This site on cystathionine gamma-synthase from Pseudomonadota asks a binder to cover a greasy surface bordered by charges of both signs. A tryptophan, two methionines and an isoleucine offer nonpolar contact, while an arginine on one helix and glutamates on another need water or a polar partner.

Target sequence: MKISVVSKQPPGGRCKLYMRFADAAAEVVGGRAELLYPVPRFPRPEEPLPPPPALLVDGKPVEPADGVILSPEEVCAAISAAGYDDDAAALLEILEAEQERMMEEWGGE

Starting minibinder, 63 residues: SRRARDKREWDAIVAQLKAIRARLAGPLSAGERARLTYRRKLLFMRQVELADEHPGAFPGSHQ

This is the structural model for those sequences.
Amino acid sequence: MKISVVSKQPPGGRCKLYMRFADAAAEVVGGRAELLYPVPRFPRPEEPLPPPPALLVDGKPVEPADGVILSPEEVCAAISAAGYDDDAAALLEILEAEQERMMEEWGGE
Amino acid sequence: SRRARDKREWDAIVAQLKAIRARLAGPLSAGERARLTYRRKLLFMRQVELADEHPGAFPGSHQ
């Protein structure tokens, strides 16, 4: 399983969060995380990358329900839909812990 | 400037998050805990928006 993040350079706030989700999820599911930068000068007949920030599971974009930011629940659900049939509750806990850690870091010292 | 106003907003959010963390460490009703947890998440989402508008500008080196 491949979890991809489409990012600007430098990454914005959503991209930073999604990179944490992708790295943690890939470790749990035994997959790969990758970081993609869109190449606007490459015309393509294939499906283009979604605009940053975006998160993809096996090339399929995950859409946030609120249209703004993906939750740990949404990422976990997309990974389960892609065929991860092991402990989804443990995966969700790990993704929640990543978001929590970022909230603590941004909440000051 | 816009960056300066957004930096002030960021710093105000950090102060609020510190206050919420202190309250969450103490005794609370279940309803109060739920409200503070939700507020903390809303403030974080605002930080994410600010960081989107100013990439690399706010969270300094983690020490």

All structures and binding effects described here come from computation, not from measurement.

The binder's second helix supplies most of the starting interface. Its R40 pairs with target E100, F44 lies against the target's methionines, and D52 pairs with target R14. Side chains from both helices and the tail loop gather around target W106. Each step makes substitutions in the best design so far, initially this starting sequence.

The first step changes F to L at position 44 and V to Q at position 48. F44 touches target Q99, M102, M103 and W106, and V48 touches target G13, R14, I69 and W106. Predicted affinity for the variant goes down sharply. No reliable bound arrangement emerges. A smaller side chain at 44 and a polar one at 48 could each disrupt the nonpolar center.

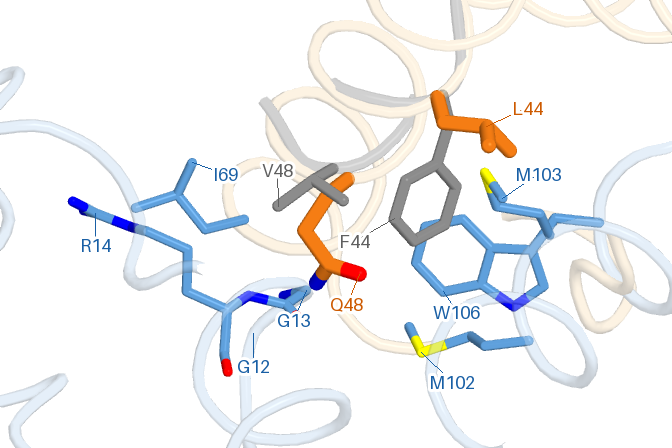
F to L at position 44 and V to Q at position 48, overlaid on the earlier pose, with old side chains gray, new ones orange and target residues, including I69, M103 and W106, blue. Throughout, dashed lines are the polar contacts of just the one model drawn; the description keeps to bonds found in a majority of the models.

Next come V to I at position 48 and D to N at position 52. Both old residues meet target G13 and R14, where D52 hydrogen-bonds to the backbone and forms a salt bridge with the arginine. Modelled affinity is greatly diminished versus the best design so far. The binder's placement becomes uncertain, perhaps through crowding at 48, loss of charge at 52, or both.

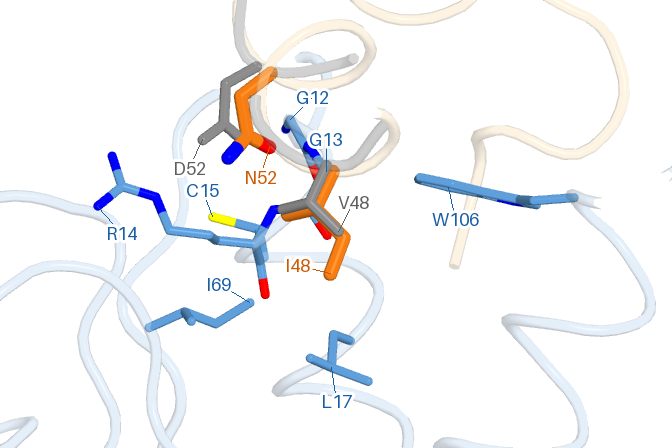
V to I at position 48 and D to N at position 52, overlaid on the earlier pose near target G13, R14 and I69.

Another step changes L to Y at position 17 and H to N at position 62. Binder L17, on the first helix, rests against target G107, while H62 in the tail has no lasting contact. The pair seems unfavorable to predicted binding. The model cannot place this variant with confidence, and tyrosine may be too bulky so near the target's backbone.

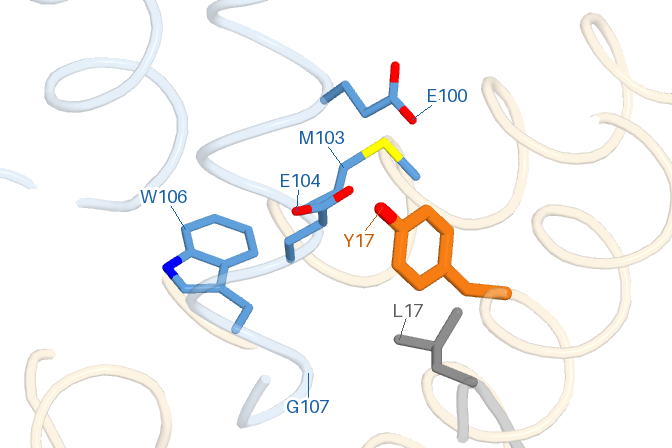
L to Y at position 17, near target M103, W106 and G107.

The following step changes Q to I at position 47 and P to L at position 55. Q47 lies against target W106 and hydrogen-bonds to its backbone, and the loop residue P55 touches target P10. The variant is predicted to bind far less strongly than the best design so far. With no dependable pose, a lost hydrogen bond or a looser loop are only possible explanations.

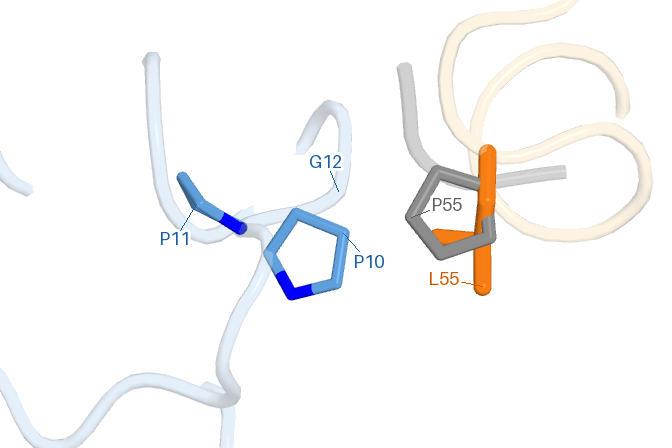
P to L at position 55, beside target P10, P11 and G12.

Now consider M to L at position 45 and E to L at position 49, both on the second helix. M45 only grazes target I69, and E49 has no steady partner. As a result of these substitutions, computed affinity increases greatly. L45 settles against target I69, and L49 against target R14, V68 and I69. Covering this nonpolar loop probably helps, although the two contributions cannot be separated. Both leucines are carried forward.

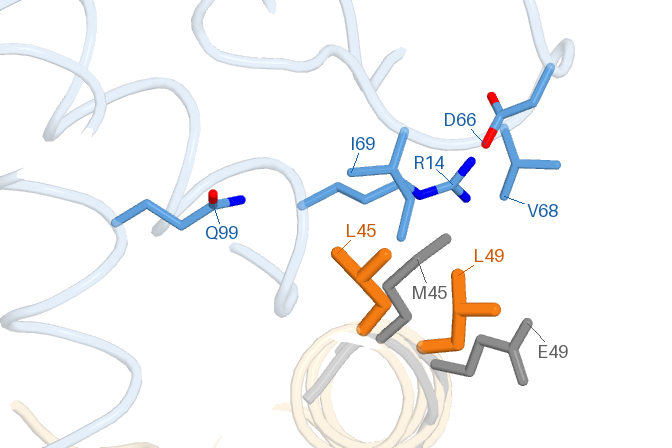
M to L at position 45 and E to L at position 49, near target R14, V68 and I69.

On this new background come L to N at position 45 and G to D at position 60. L45 touches target I69, and G60 makes a backbone hydrogen bond with target W106. Together they produce essentially no net change in predicted binding, and neither is kept. N45 still meets I69. D60 loses the hydrogen bond, but binder F58 gains one to target K16 and binder P59 meets W106, so the tail may compensate.

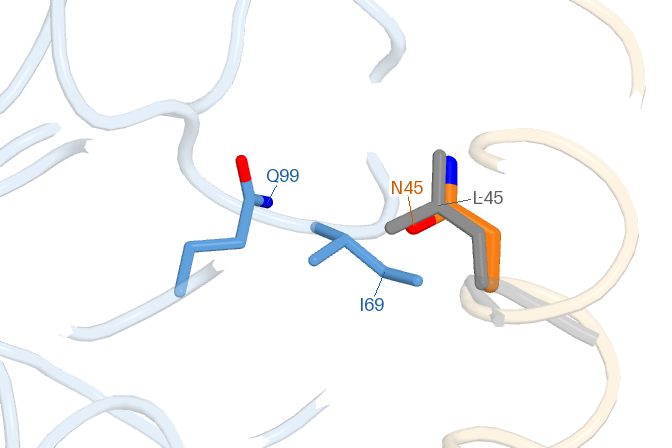
L to N at position 45, near target I69 and Q99.

The next step changes L to F at position 49 and Q to N at position 63. L49 touches target R14, V68 and I69, while Q63 has no stable contact. Predicted affinity goes down. F49 keeps R14 and V68 but loses I69, and N63 remains free, which suggests that the flat ring fits this patch less well than leucine.

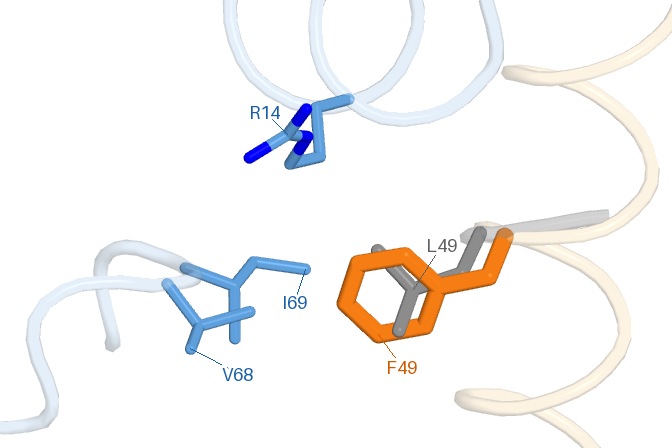
L to F at position 49, against target R14, V68 and I69.

Two neighbors of target W106 change next, with Q to L at position 47 and A to G at position 51. Modelled affinity is roughly retained, and the best design so far stays as it is. L47 touches W106 without the hydrogen bond, binder F44 loses its contact with W106, and G51 forms a backbone-to-backbone hydrogen bond with target G13. That gain may offset the losses.

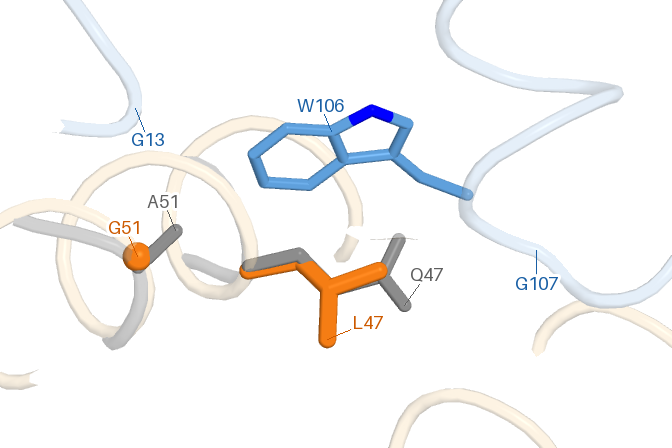
Q to L at position 47 and A to G at position 51, near target G13 and W106.

Take now R to K at position 40 and Q to E at position 47. R40 pairs with target E100 and leans on target M103, while Q47 bonds to the backbone of target W106. The combination seems highly unfavorable to computed binding. K40 pairs with target E100 and E104 but leaves M103, and E47 touches W106 without the hydrogen bond. Burying a negative charge beside the tryptophan could be costly, though lysine may share the blame.

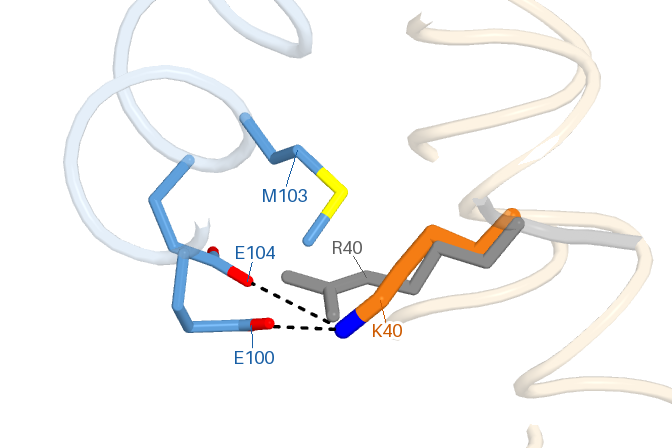
R to K at position 40, near target E100, M103 and E104.

Another step changes F to I at position 44 and L to R at position 49. F44 sits among target L17, Q99, M102, M103 and W106, and L49 covers target R14, V68 and I69. The variant is expected to bind far less strongly than the best design so far. It finds no convincing pose. Isoleucine may underfill the ring's space, and arginine may repel target R14.

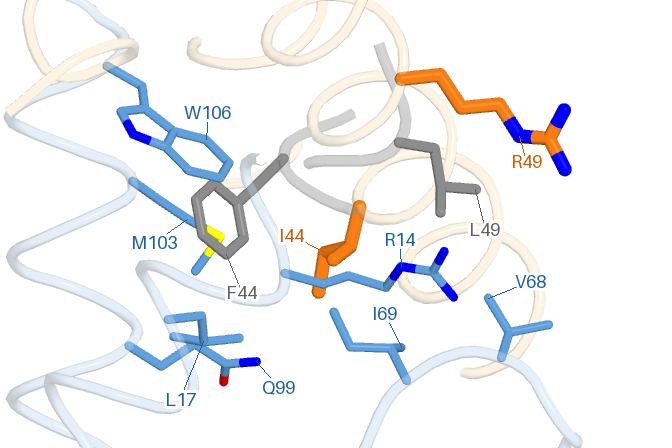
F to I at position 44 and L to R at position 49, near target R14, I69, M103 and W106.

Next are V to K at position 14 and R to N at position 40. V14, on the first helix, brushes target W106, G107 and G108, while R40 engages target E100 and M103. As a result, predicted affinity decreases. K14 only skims the target, N40 hardly reaches M103, and binder K18 loses target G108. The missing salt bridge is a plausible cause.

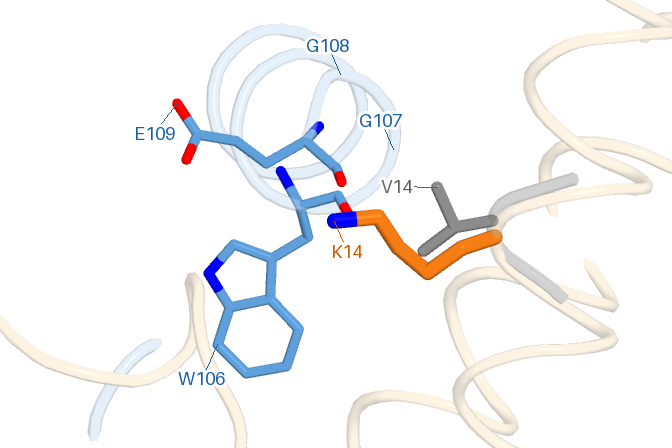
V to K at position 14, near target W106 through E109.

The following step changes L to I at position 45, which touches target I69, and D to W at position 52, which bonds to target G13 and R14. Introduced into the best design so far, the pair produces a large loss in modelled binding. No trustworthy complex results. Since position 45 accepts other side chains, the likelier cause is a bulky ring replacing the small, charged aspartate.

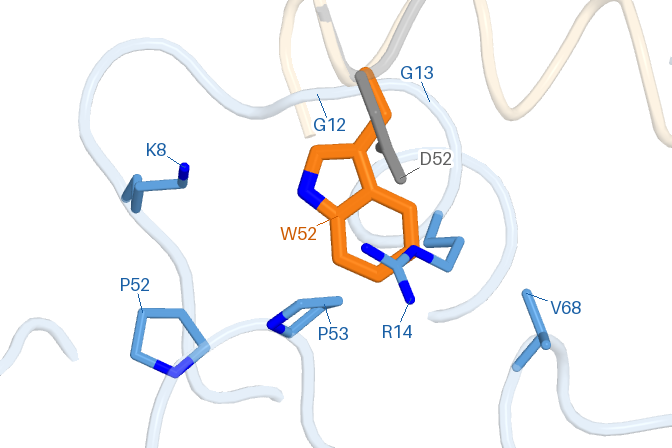
D to W at position 52, overlaid on the earlier pose near target K8, G13 and R14.

Now come K to I at position 41 and G to V at position 56. K41, on the second helix, grazes target Q99 and M103, and G56 in the loop has no steady contact. Predicted affinity goes up. I41 rests on target M103 and V56 brushes target P10, while binder F58 gains a backbone hydrogen bond to target K16 and binder P59 meets target W106. Better cover for the methionine and a steadier loop may both contribute. Both substitutions are carried forward.

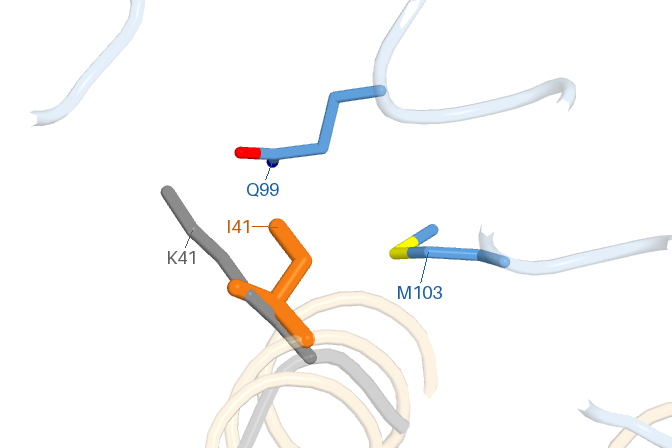
K to I at position 41, beside target Q99 and M103.

The next step changes L to F at position 17, beside target G107, and F to L at position 44, in the hollow lined by target M102, M103 and W106. Computed affinity is greatly diminished versus the best design so far. The pose is unresolved, but the result echoes earlier steps that enlarged position 17 or shrank position 44, so either could be responsible.

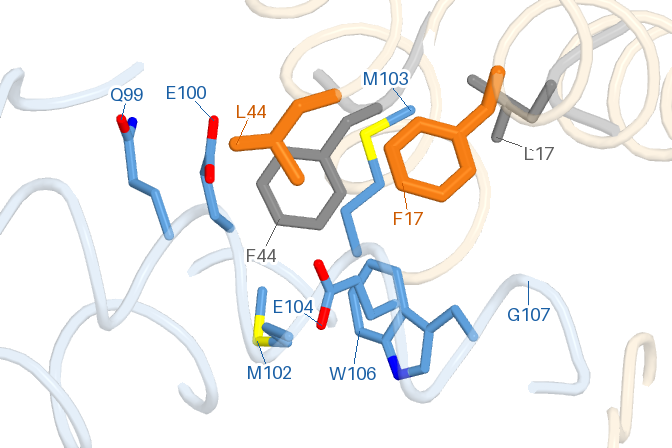
L to F at position 17 and F to L at position 44, near target M103, W106 and G107.

Another step combines Q to L at position 47 with D to N at position 52. Q47 bonds to target W106, and D52 to target G13 and R14. The pair seems strongly unfavorable to predicted binding. L47 still touches W106, but N52 loses the salt bridge and hydrogen bonds, and binder F58 and P59 lose their target contacts. Because L47 was tolerated alongside G51, suspicion falls mainly on removing the aspartate.

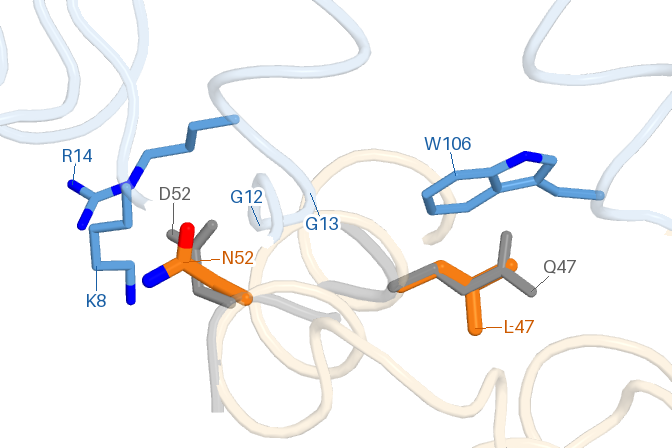
Q to L at position 47 and D to N at position 52, near target G13, R14 and W106.

Consider next R to H at position 21 and L to F at position 45. R21, on the first helix, skims target E104 and G107 through E109, and L45 touches target I69. The variant is predicted to bind about as strongly as the best design so far, and is not kept. H21 meets G107 and F45 keeps I69, while target K16 trades its bond with binder F58 for contact with binder P59. Position 45 apparently has room for a ring.

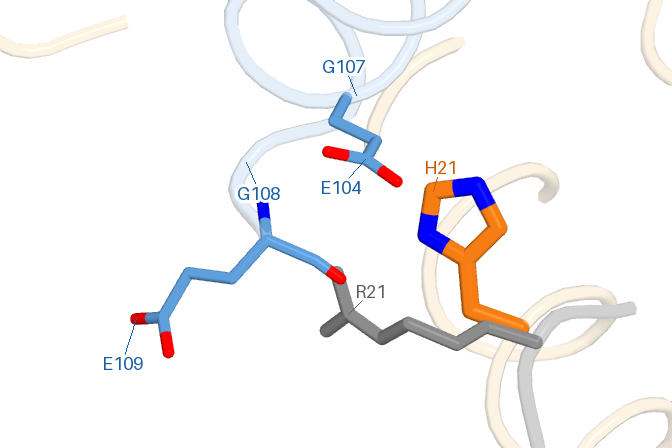
R to H at position 21, near target E104, G107 and E109.

The following step changes R to N at position 40 and D to Y at position 52. R40 now pairs with target E100 and E104, and D52 with target R14. As a result of the substitutions, modelled affinity decreases steeply. N40 only grazes target M103, Y52 hydrogen-bonds to target K8, and binder F58 and P59 lose their contacts. The new bond probably cannot replace salt bridges at both ends of the interface.

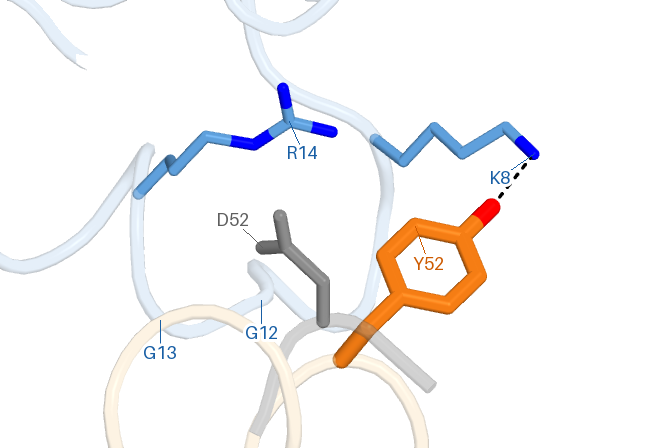
D to Y at position 52, near target K8, G13 and R14.

Next come I to V at position 41, which rests on target M103, and V to G at position 56, which brushes target P10. Together they produce a loss in predicted binding. V41 still touches M103, but G56 has no stable contact and binder F58 loses its bond to target K16. A more flexible loop or thinner cover on the methionine could explain this.

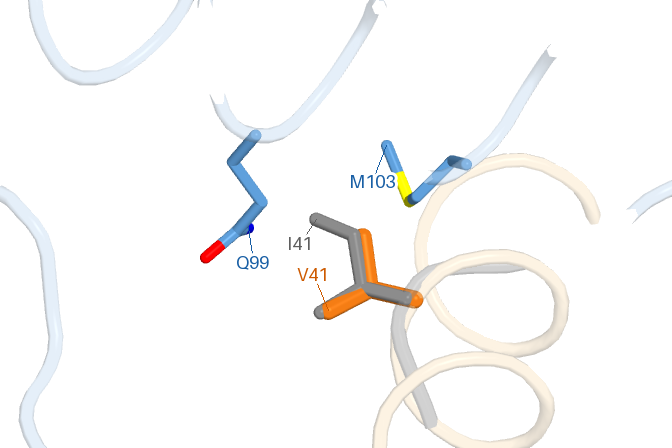
I to V at position 41, beside target Q99 and M103.

Another step changes R to I at position 40 and F to W at position 44. R40 pairs with target E100 and E104, and F44 touches target L17, Q99, M102, M103 and W106. Predicted affinity goes down sharply. I40 loses the salt bridges, and although W44 keeps the same neighbors, binder L49 leaves target V68 and I69. The larger ring may displace the helix, adding to the cost of the lost charge.

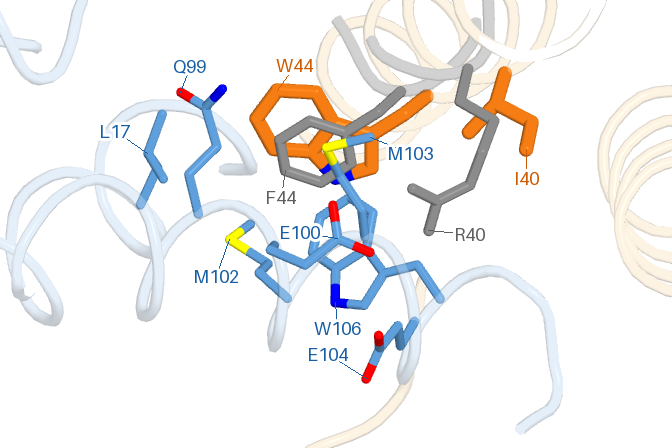
R to I at position 40 and F to W at position 44, near target E100, M103, E104 and W106.

The best design overall carries K to I at position 41, M to L at position 45, E to L at position 49 and G to V at position 56. Its interface is modelled with confidence, and its predicted binding is far better than that of the start.

Final sequence: SRRARDKREWDAIVAQLKAIRARLAGPLSAGERARLTYRRILLFLRQVLLADEHPVAFPGSHQ

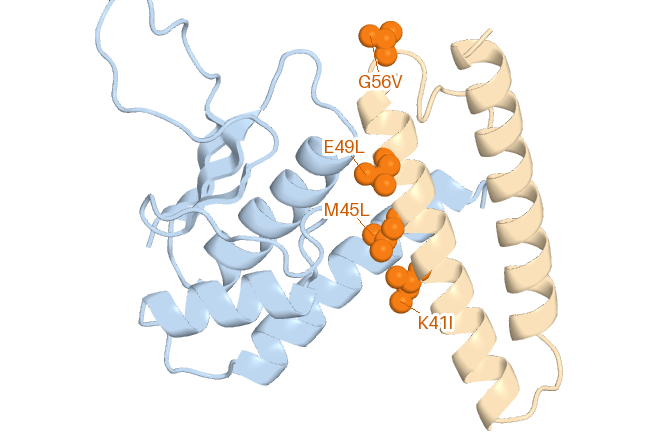
The whole final complex, with the target pale blue, the binder pale orange and side chains that differ from the start as orange spheres.

The predictions favor a helix with a closely fitted nonpolar face and a complementary charge at each end. At its center, binder F44 sits among target M102, M103 and W106, and binder V48 fits against target G13, R14 and I69. Binder R40 pairs with target E100 and E104, while binder D52 holds target R14 and the adjoining backbone. Every variant altering one of these four binder positions loses predicted affinity, although each carries two substitutions.

Around this core, the predictions favor aliphatic side chains: leucine at 49 over target V68 and I69, and isoleucine at 41 on target M103 together with valine at 56 in the loop. Position 45 appears permissive, accepting leucine, asparagine or phenylalanine. The computed results argue against removing either anchoring charge, resizing the side chains at 44 or 48, placing aromatic rings at binder positions 17 or 49, and adding a positive charge beside target R14 or a negative one at position 47.